User: How does an antibody grip a surface where greasy side chains, charges and polar backbone lie side by side along neighbouring strands? The target is a gamma-butyrobetaine hydroxylase-like N-terminal domain-containing protein from Betaproteobacteria.

Target sequence: MSNEPIPIEIRQLAASRELEINWSDGLVSRFKDAALRRACRCTTCRQLTARHEDIPCPEDIRILSIVPVGSYAMQIGFDDGHDRGIFPWSYLRQLECEA

Starting antibody Fv: VH: QVQLPESGPRLVKPSETLSLTCSVSGESISKRGGWSTWIRQHPGKGLEWIGNIYSGGNTNYSPSLKTRLTISIDTSKNQFYLRLNSATAADTAVYYCARNINDNEDDIILRLTLGVWGQGTTVTVSS VL: DIVMTQSPLSLPVTPGEPASISCRSSQSHLDSDGPTSVDWYLQKPGQSPQLLIYLVSKRASGVPDRFSGSGSGTYFTLKISRVEAEDVGVYYCMQHLLTLATFGQGTKVEIK

Model: It has to cover the greasy groups while giving buried polar ones a partner. The structures and binding effects here are computed, not measured, and may be mistaken. Numbering is sequential along each chain, and antibody residues are marked heavy-chain or light-chain. Each variant is compared with the template, the best design so far.

User: What does heavy-chain Arg32Tyr with light-chain Ser32Glu/Leu98Ser do?

Model: Heavy-chain Arg32 in CDR-H1 hydrogen-bonds to target Gln12. Light-chain Ser32 has no steady contact, while Leu98 in CDR-L3 rests against target Pro68 and Trp89. The variant ranks lower and has no reliable pose. Losing the hydrogen bond or the hydrophobic cover could be responsible.

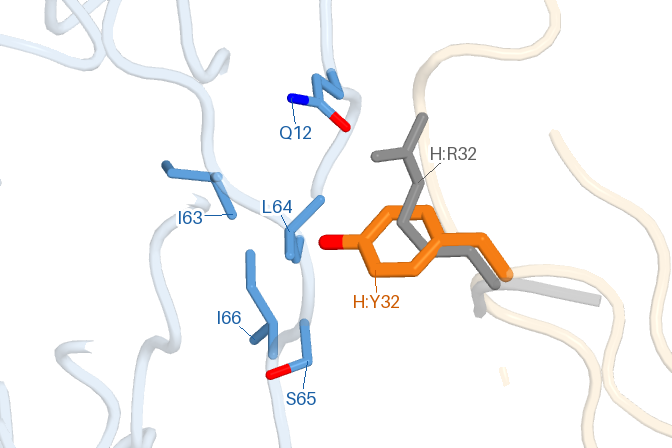
Heavy-chain Arg32Tyr, overlaid on the template pose near target Gln12, with the old side chain gray, the new one orange and target residues blue. Each close-up shows one of several predicted models, with close polar atoms joined by dashes; the text counts only contacts that most of the models share.

User: And heavy-chain Asp103Gly/Leu110Tyr with light-chain Pro35Ala?

Model: In CDR-H3, heavy-chain Asp103 makes no lasting contact, whereas Leu110 lies against target Ile10 and pairs with its backbone. Light-chain Pro35 touches target Ser24. This combination is predicted to weaken binding, and its placement is uncertain. Tyrosine may be too bulky, or adding glycine and removing proline may loosen the loops.

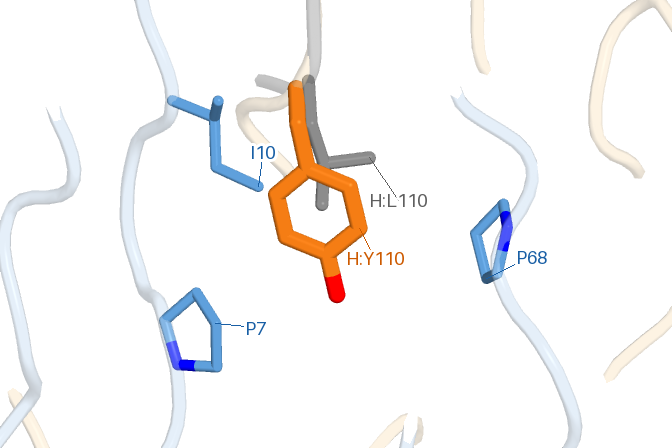
Heavy-chain Leu110Tyr beside target Pro7, Ile10 and Pro68.

User: What about heavy-chain Asp103Phe with light-chain Leu98Ser/Thr99Val?

Model: Heavy-chain Asp103 has no steady partner, light-chain Leu98 covers target Pro68 and Trp89, and light-chain Thr99 grazes target Gly70. The variant scores below the template, without a dependable pose. Both variants containing Leu98Ser fall behind, which suggests serine is too small and polar there, though neither isolates it.

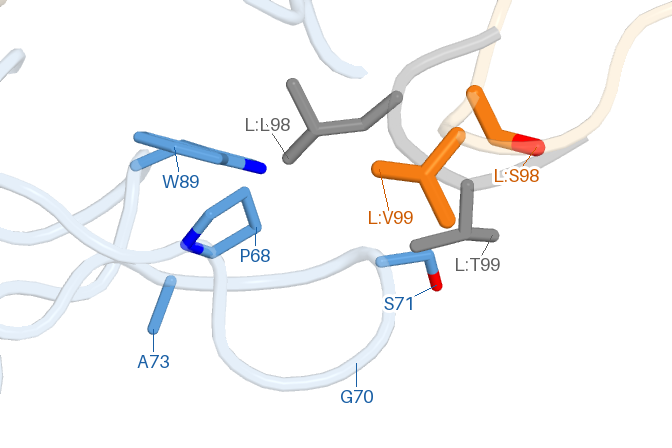
Light-chain Leu98Ser/Thr99Val, overlaid on the template pose near target Pro68, Gly70 and Trp89.

User: How does heavy-chain Asn100Gln/Ile109Thr/Leu110Phe fare?

Model: Heavy-chain Asn100 has no regular target contact. Ile109 and Leu110 both pair with the backbone of target Ile10 and touch that residue, and Ile109 also reaches target Gln12 and Ile66. The mutations are predicted to diminish binding, and no trustworthy pose emerges. Threonine offers less hydrophobic surface, and a rigid ring may crowd the strand pairing.

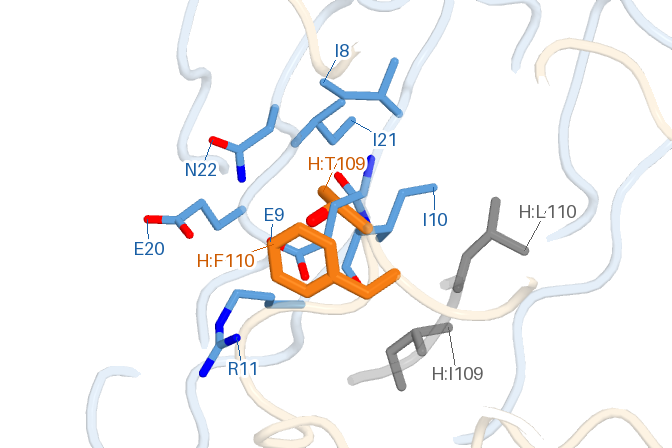
Heavy-chain Ile109Thr/Leu110Phe, overlaid on the template pose near target Glu9, Ile10 and Arg11.

User: What happens with light-chain Asp33Ser/Gly34Thr/Leu97Glu?

Model: In CDR-L1, light-chain Asp33 has no steady contact and Gly34 brushes target Asn3, while Leu97 in CDR-L3 skims target Ile6. This variant ranks higher and becomes the template. Light-chain Ser33 hydrogen-bonds to target Asn3, Thr34 grazes target Ser2 and Asn3, and Glu97 just reaches target Ile6. The new bond may help, but the three effects cannot be separated.

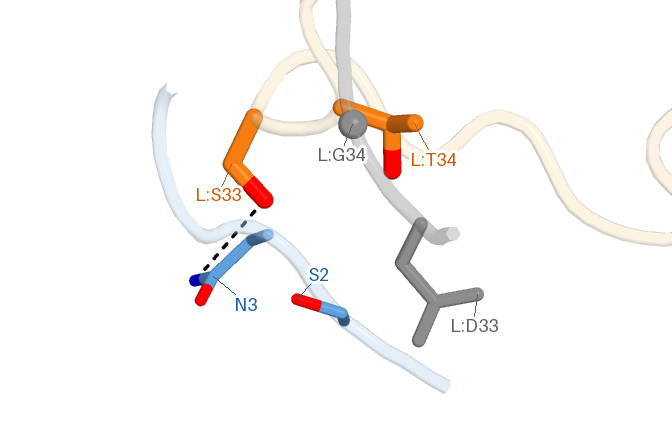
Light-chain Asp33Ser/Gly34Thr near target Ser2 and Asn3, with the earlier antibody overlaid on the new pose.

User: And heavy-chain Leu110Met alone?

Model: The leucine sits against target Ile10 and bonds to its backbone. Methionine is predicted to boost binding and is carried forward. It keeps the backbone bond but packs against target Ile66 and Pro68, perhaps because its flexible chain fits between the strands.

The surroundings adjust too. Heavy-chain Tyr54 gains contact with target Pro68 and a hydrogen bond to the Ile66 backbone. Heavy-chain Arg32 and Asp107 lose their bonds to target Gln12, though Asp107 now leans against it, and heavy-chain Asn58 leaves target Val67.

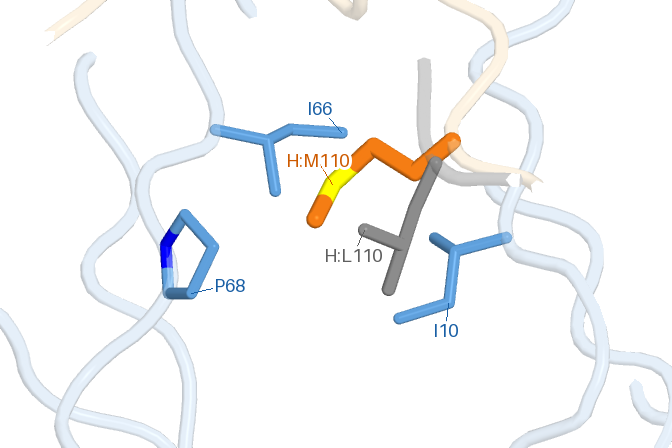
Heavy-chain Leu110Met among target Ile10, Ile66 and Pro68.

User: What about heavy-chain Arg111Tyr with light-chain Asp31Arg/Thr34Ala?

Model: Heavy-chain Arg111 lies along target Glu9 and forms a salt bridge with it, despite the like charge of target Arg11 nearby. Light-chain Asp31 has no steady contact, and Thr34 grazes target Asn3 and Ser24. The variant scores far below the template.

Tyrosine still touches target Glu9 but cannot form the salt bridge, a likely cost, and neither new light-chain residue holds a contact. The pose shifts: light-chain contacts with target Ile6 and Ile8 disappear, and heavy-chain Arg32 loses a bond to the target Leu64 backbone and nears the like-charged target Arg62.

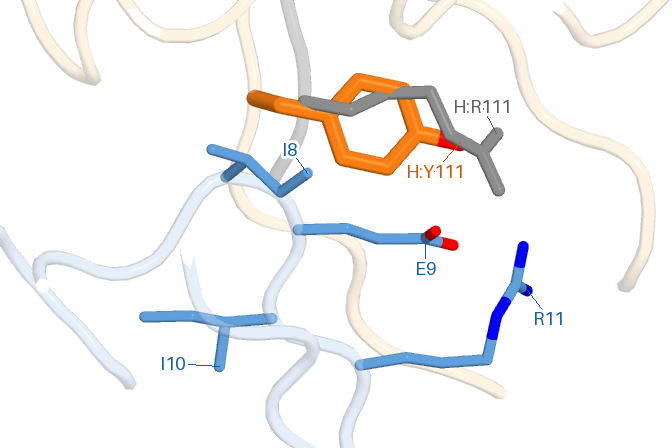
Heavy-chain Arg111Tyr beside target Glu9 and Arg11.

User: How about heavy-chain Arg111Glu with light-chain Asp31Tyr/Ser33Tyr?

Model: Heavy-chain Arg111 pairs with target Glu9, light-chain Asp31 lacks a partner, and light-chain Ser33 only brushes target Asn3 in this template. The set is predicted to weaken binding sharply, leaving the pose unresolved. Glutamate would face another negative charge at target Glu9, although the tyrosines may contribute.

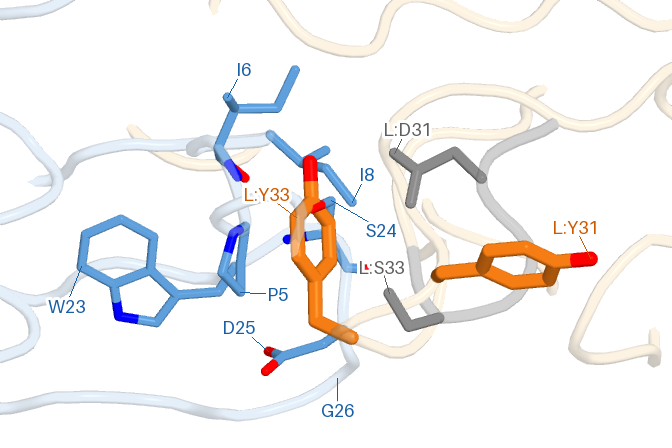
Light-chain Asp31Tyr/Ser33Tyr, overlaid on the template pose near target Ile6, Ile8 and Ser24.

User: What does heavy-chain Asp107Asn do?

Model: This aspartate forms a salt bridge with target Arg11, hydrogen-bonds to the Ala14 backbone and lies against Arg11, Gln12 and Leu13. Asparagine ranks far lower, with no credible pose. It has nearly the same shape and can still hydrogen-bond, so the missing negative charge is the likeliest cause.

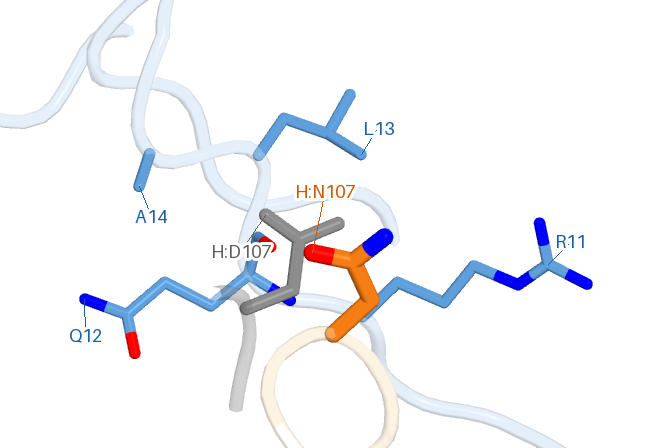
Heavy-chain Asp107Asn beside target Arg11, Gln12, Leu13 and Ala14.

User: And heavy-chain Arg111Phe?

Model: The arginine supplies both packing and a salt bridge at target Glu9. Phenylalanine is predicted to diminish binding greatly, and the antibody has no settled placement. This mutation isolates the position. Since tyrosine, glutamate and phenylalanine all lack positive charge, the charge pair seems to matter more than bulk.

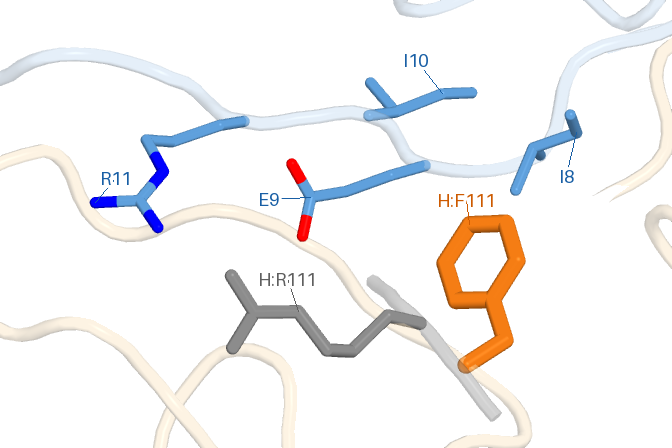
Heavy-chain Arg111Phe, overlaid on the template pose near target Glu9 and Arg11.

User: What about heavy-chain Asp103Gln with light-chain Ser37Pro/Leu98Ile?

Model: In this template, heavy-chain Asp103 also forms a salt bridge with target Arg11. Light-chain Ser37 touches target Ile8, and Leu98 nestles among target Pro7, Ile8, Ile10 and Trp89. The variant scores far below the template and lacks a reliable pose. Any of the three could hurt: glutamine removes a charge, proline constrains the backbone, and isoleucine branches closer to it.

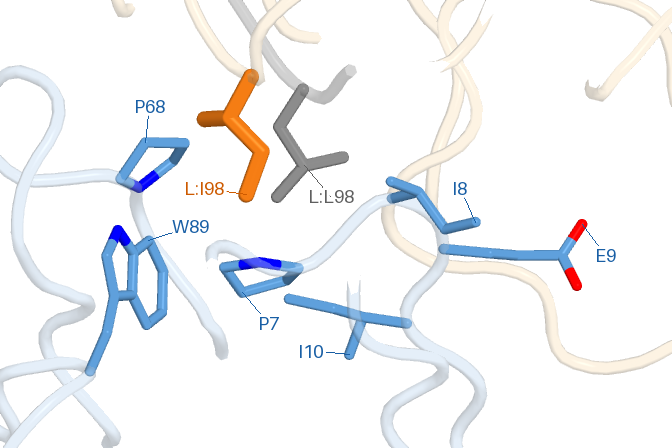
Light-chain Leu98Ile among target Pro7, Ile8, Ile10 and Trp89.

User: How does heavy-chain Met110Gly fare?

Model: The methionine packs against target Ile66 and Pro68 while its backbone bonds to Ile10. Glycine is predicted to weaken binding severely, with no convincing pose. It could in principle keep the backbone bond, but probably leaves a hydrophobic gap and a floppier loop.

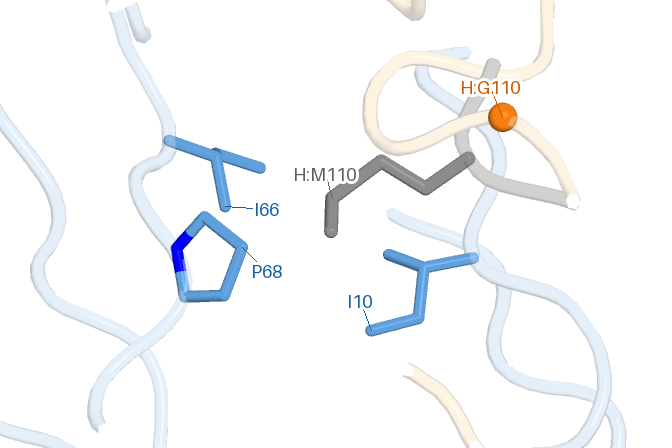
Heavy-chain Met110Gly near target Ile10, Ile66 and Pro68.

User: And light-chain Glu97Ser?

Model: The glutamate now rests against target Ile6. Serine is predicted to strengthen binding and joins the template. It only skims target Ile6, Pro7 and Ile8, so added packing does not explain the gain. Removing a charge from beside this hydrophobic stretch may be what helps.

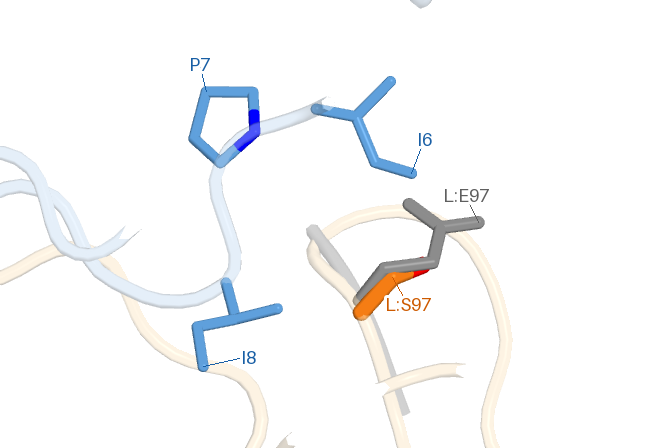
Light-chain Glu97Ser beside target Ile6, Pro7 and Ile8.

User: What happens with heavy-chain Ile108Met?

Model: Here the isoleucine lies against target Gln12 and pairs with its backbone. The variant ranks lower. Methionine keeps those interactions and reaches target Ser65 and Ile66, while heavy-chain Ile109 gains contact with target Glu9, and Met110 with target Ile10. These additions do not explain the drop. Possibly isoleucine, which favors strand conformations, holds the loop in better shape.

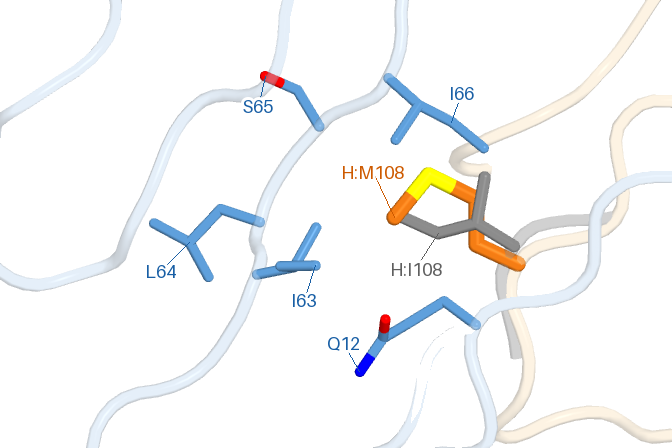
Heavy-chain Ile108Met near target Gln12, Ser65 and Ile66.

User: What about heavy-chain Trp35Gly/Met110Leu with light-chain Thr99Leu?

Model: Heavy-chain Trp35 touches target Pro68, and Met110 meets target Ile66 and Pro68 while bonding to the Ile10 backbone. Light-chain Thr99 contacts target Ser71. The variant scores above the template and replaces it.

Heavy-chain Gly35 has no steady contact, Leu110 keeps methionine's interactions, and light-chain Leu99 covers target Pro68 as well as Ser71. Heavy-chain Ile108 gains target Leu64, while Tyr54 loses its bond to the target Ile66 backbone. Light-chain Leu99 may take over the tryptophan's role, but no mutation is isolated, so this does not show that leucine beats methionine at heavy-chain 110.

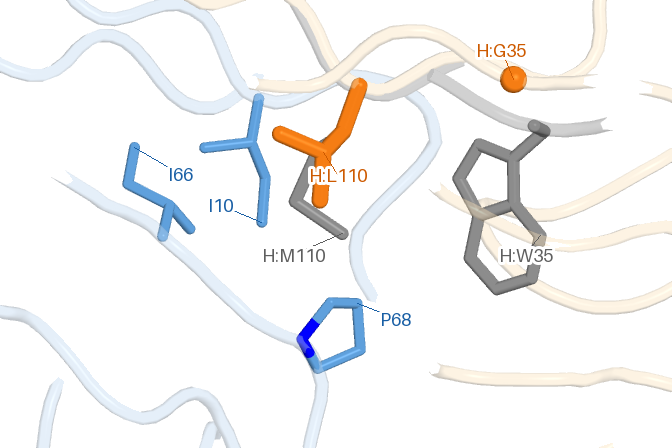
Heavy-chain Trp35Gly/Met110Leu near target Ile10, Ile66 and Pro68.

User: Which design comes out best overall?

Model: That latest variant, which ranks far higher than the start and has a confidently predicted interface. It carries heavy-chain Trp35Gly and light-chain Asp33Ser/Gly34Thr/Leu97Ser/Thr99Leu, with heavy-chain 110 back at leucine.

Its sequence: VH: QVQLPESGPRLVKPSETLSLTCSVSGESISKRGGGSTWIRQHPGKGLEWIGNIYSGGNTNYSPSLKTRLTISIDTSKNQFYLRLNSATAADTAVYYCARNINDNEDDIILRLTLGVWGQGTTVTVSS VL: DIVMTQSPLSLPVTPGEPASISCRSSQSHLDSSTPTSVDWYLQKPGQSPQLLIYLVSKRASGVPDRFSGSGSGTYFTLKISRVEAEDVGVYYCMQHSLLLATFGQGTKVEIK

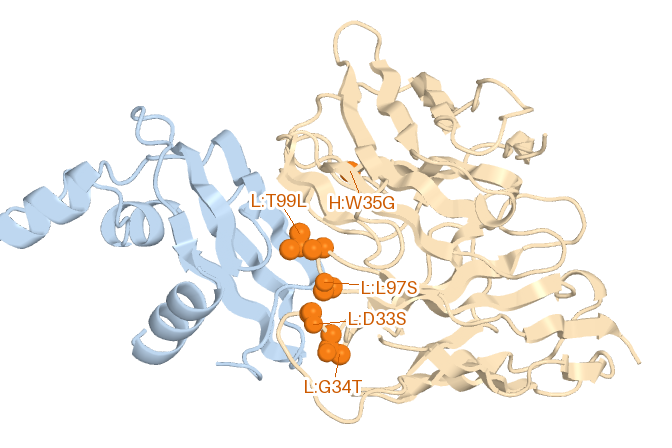
The whole final complex, with the target pale blue, the antibody pale orange and side chains that differ from the start as orange spheres.

User: So what does this target want from a binder?

Model: The predictions favor a CDR-H3 that pairs with the target backbone at Ile10 and Gln12 and matches the neighbouring charges. That means arginine at heavy-chain 111 for target Glu9, and aspartate at heavy-chain 107 for target Arg11, apparently supported by heavy-chain Asp103. Between them, isoleucine is preferred to methionine at heavy-chain 108, and leucine or methionine at 110 covers target Ile66 and Pro68.

They also favor a small, neutral serine over glutamate at light-chain 97. With less direct evidence, they support leucine at light-chain 98 against target Pro7, Ile8, Ile10 and Trp89, and at light-chain 99 against target Pro68.

The predictions argue against removing either key charge, emptying heavy-chain 110 with glycine, or lengthening a side chain merely to add contacts. Aromatic rings at heavy-chain 110 and serine at light-chain 98 also look unfavorable, though they appear only alongside other mutations.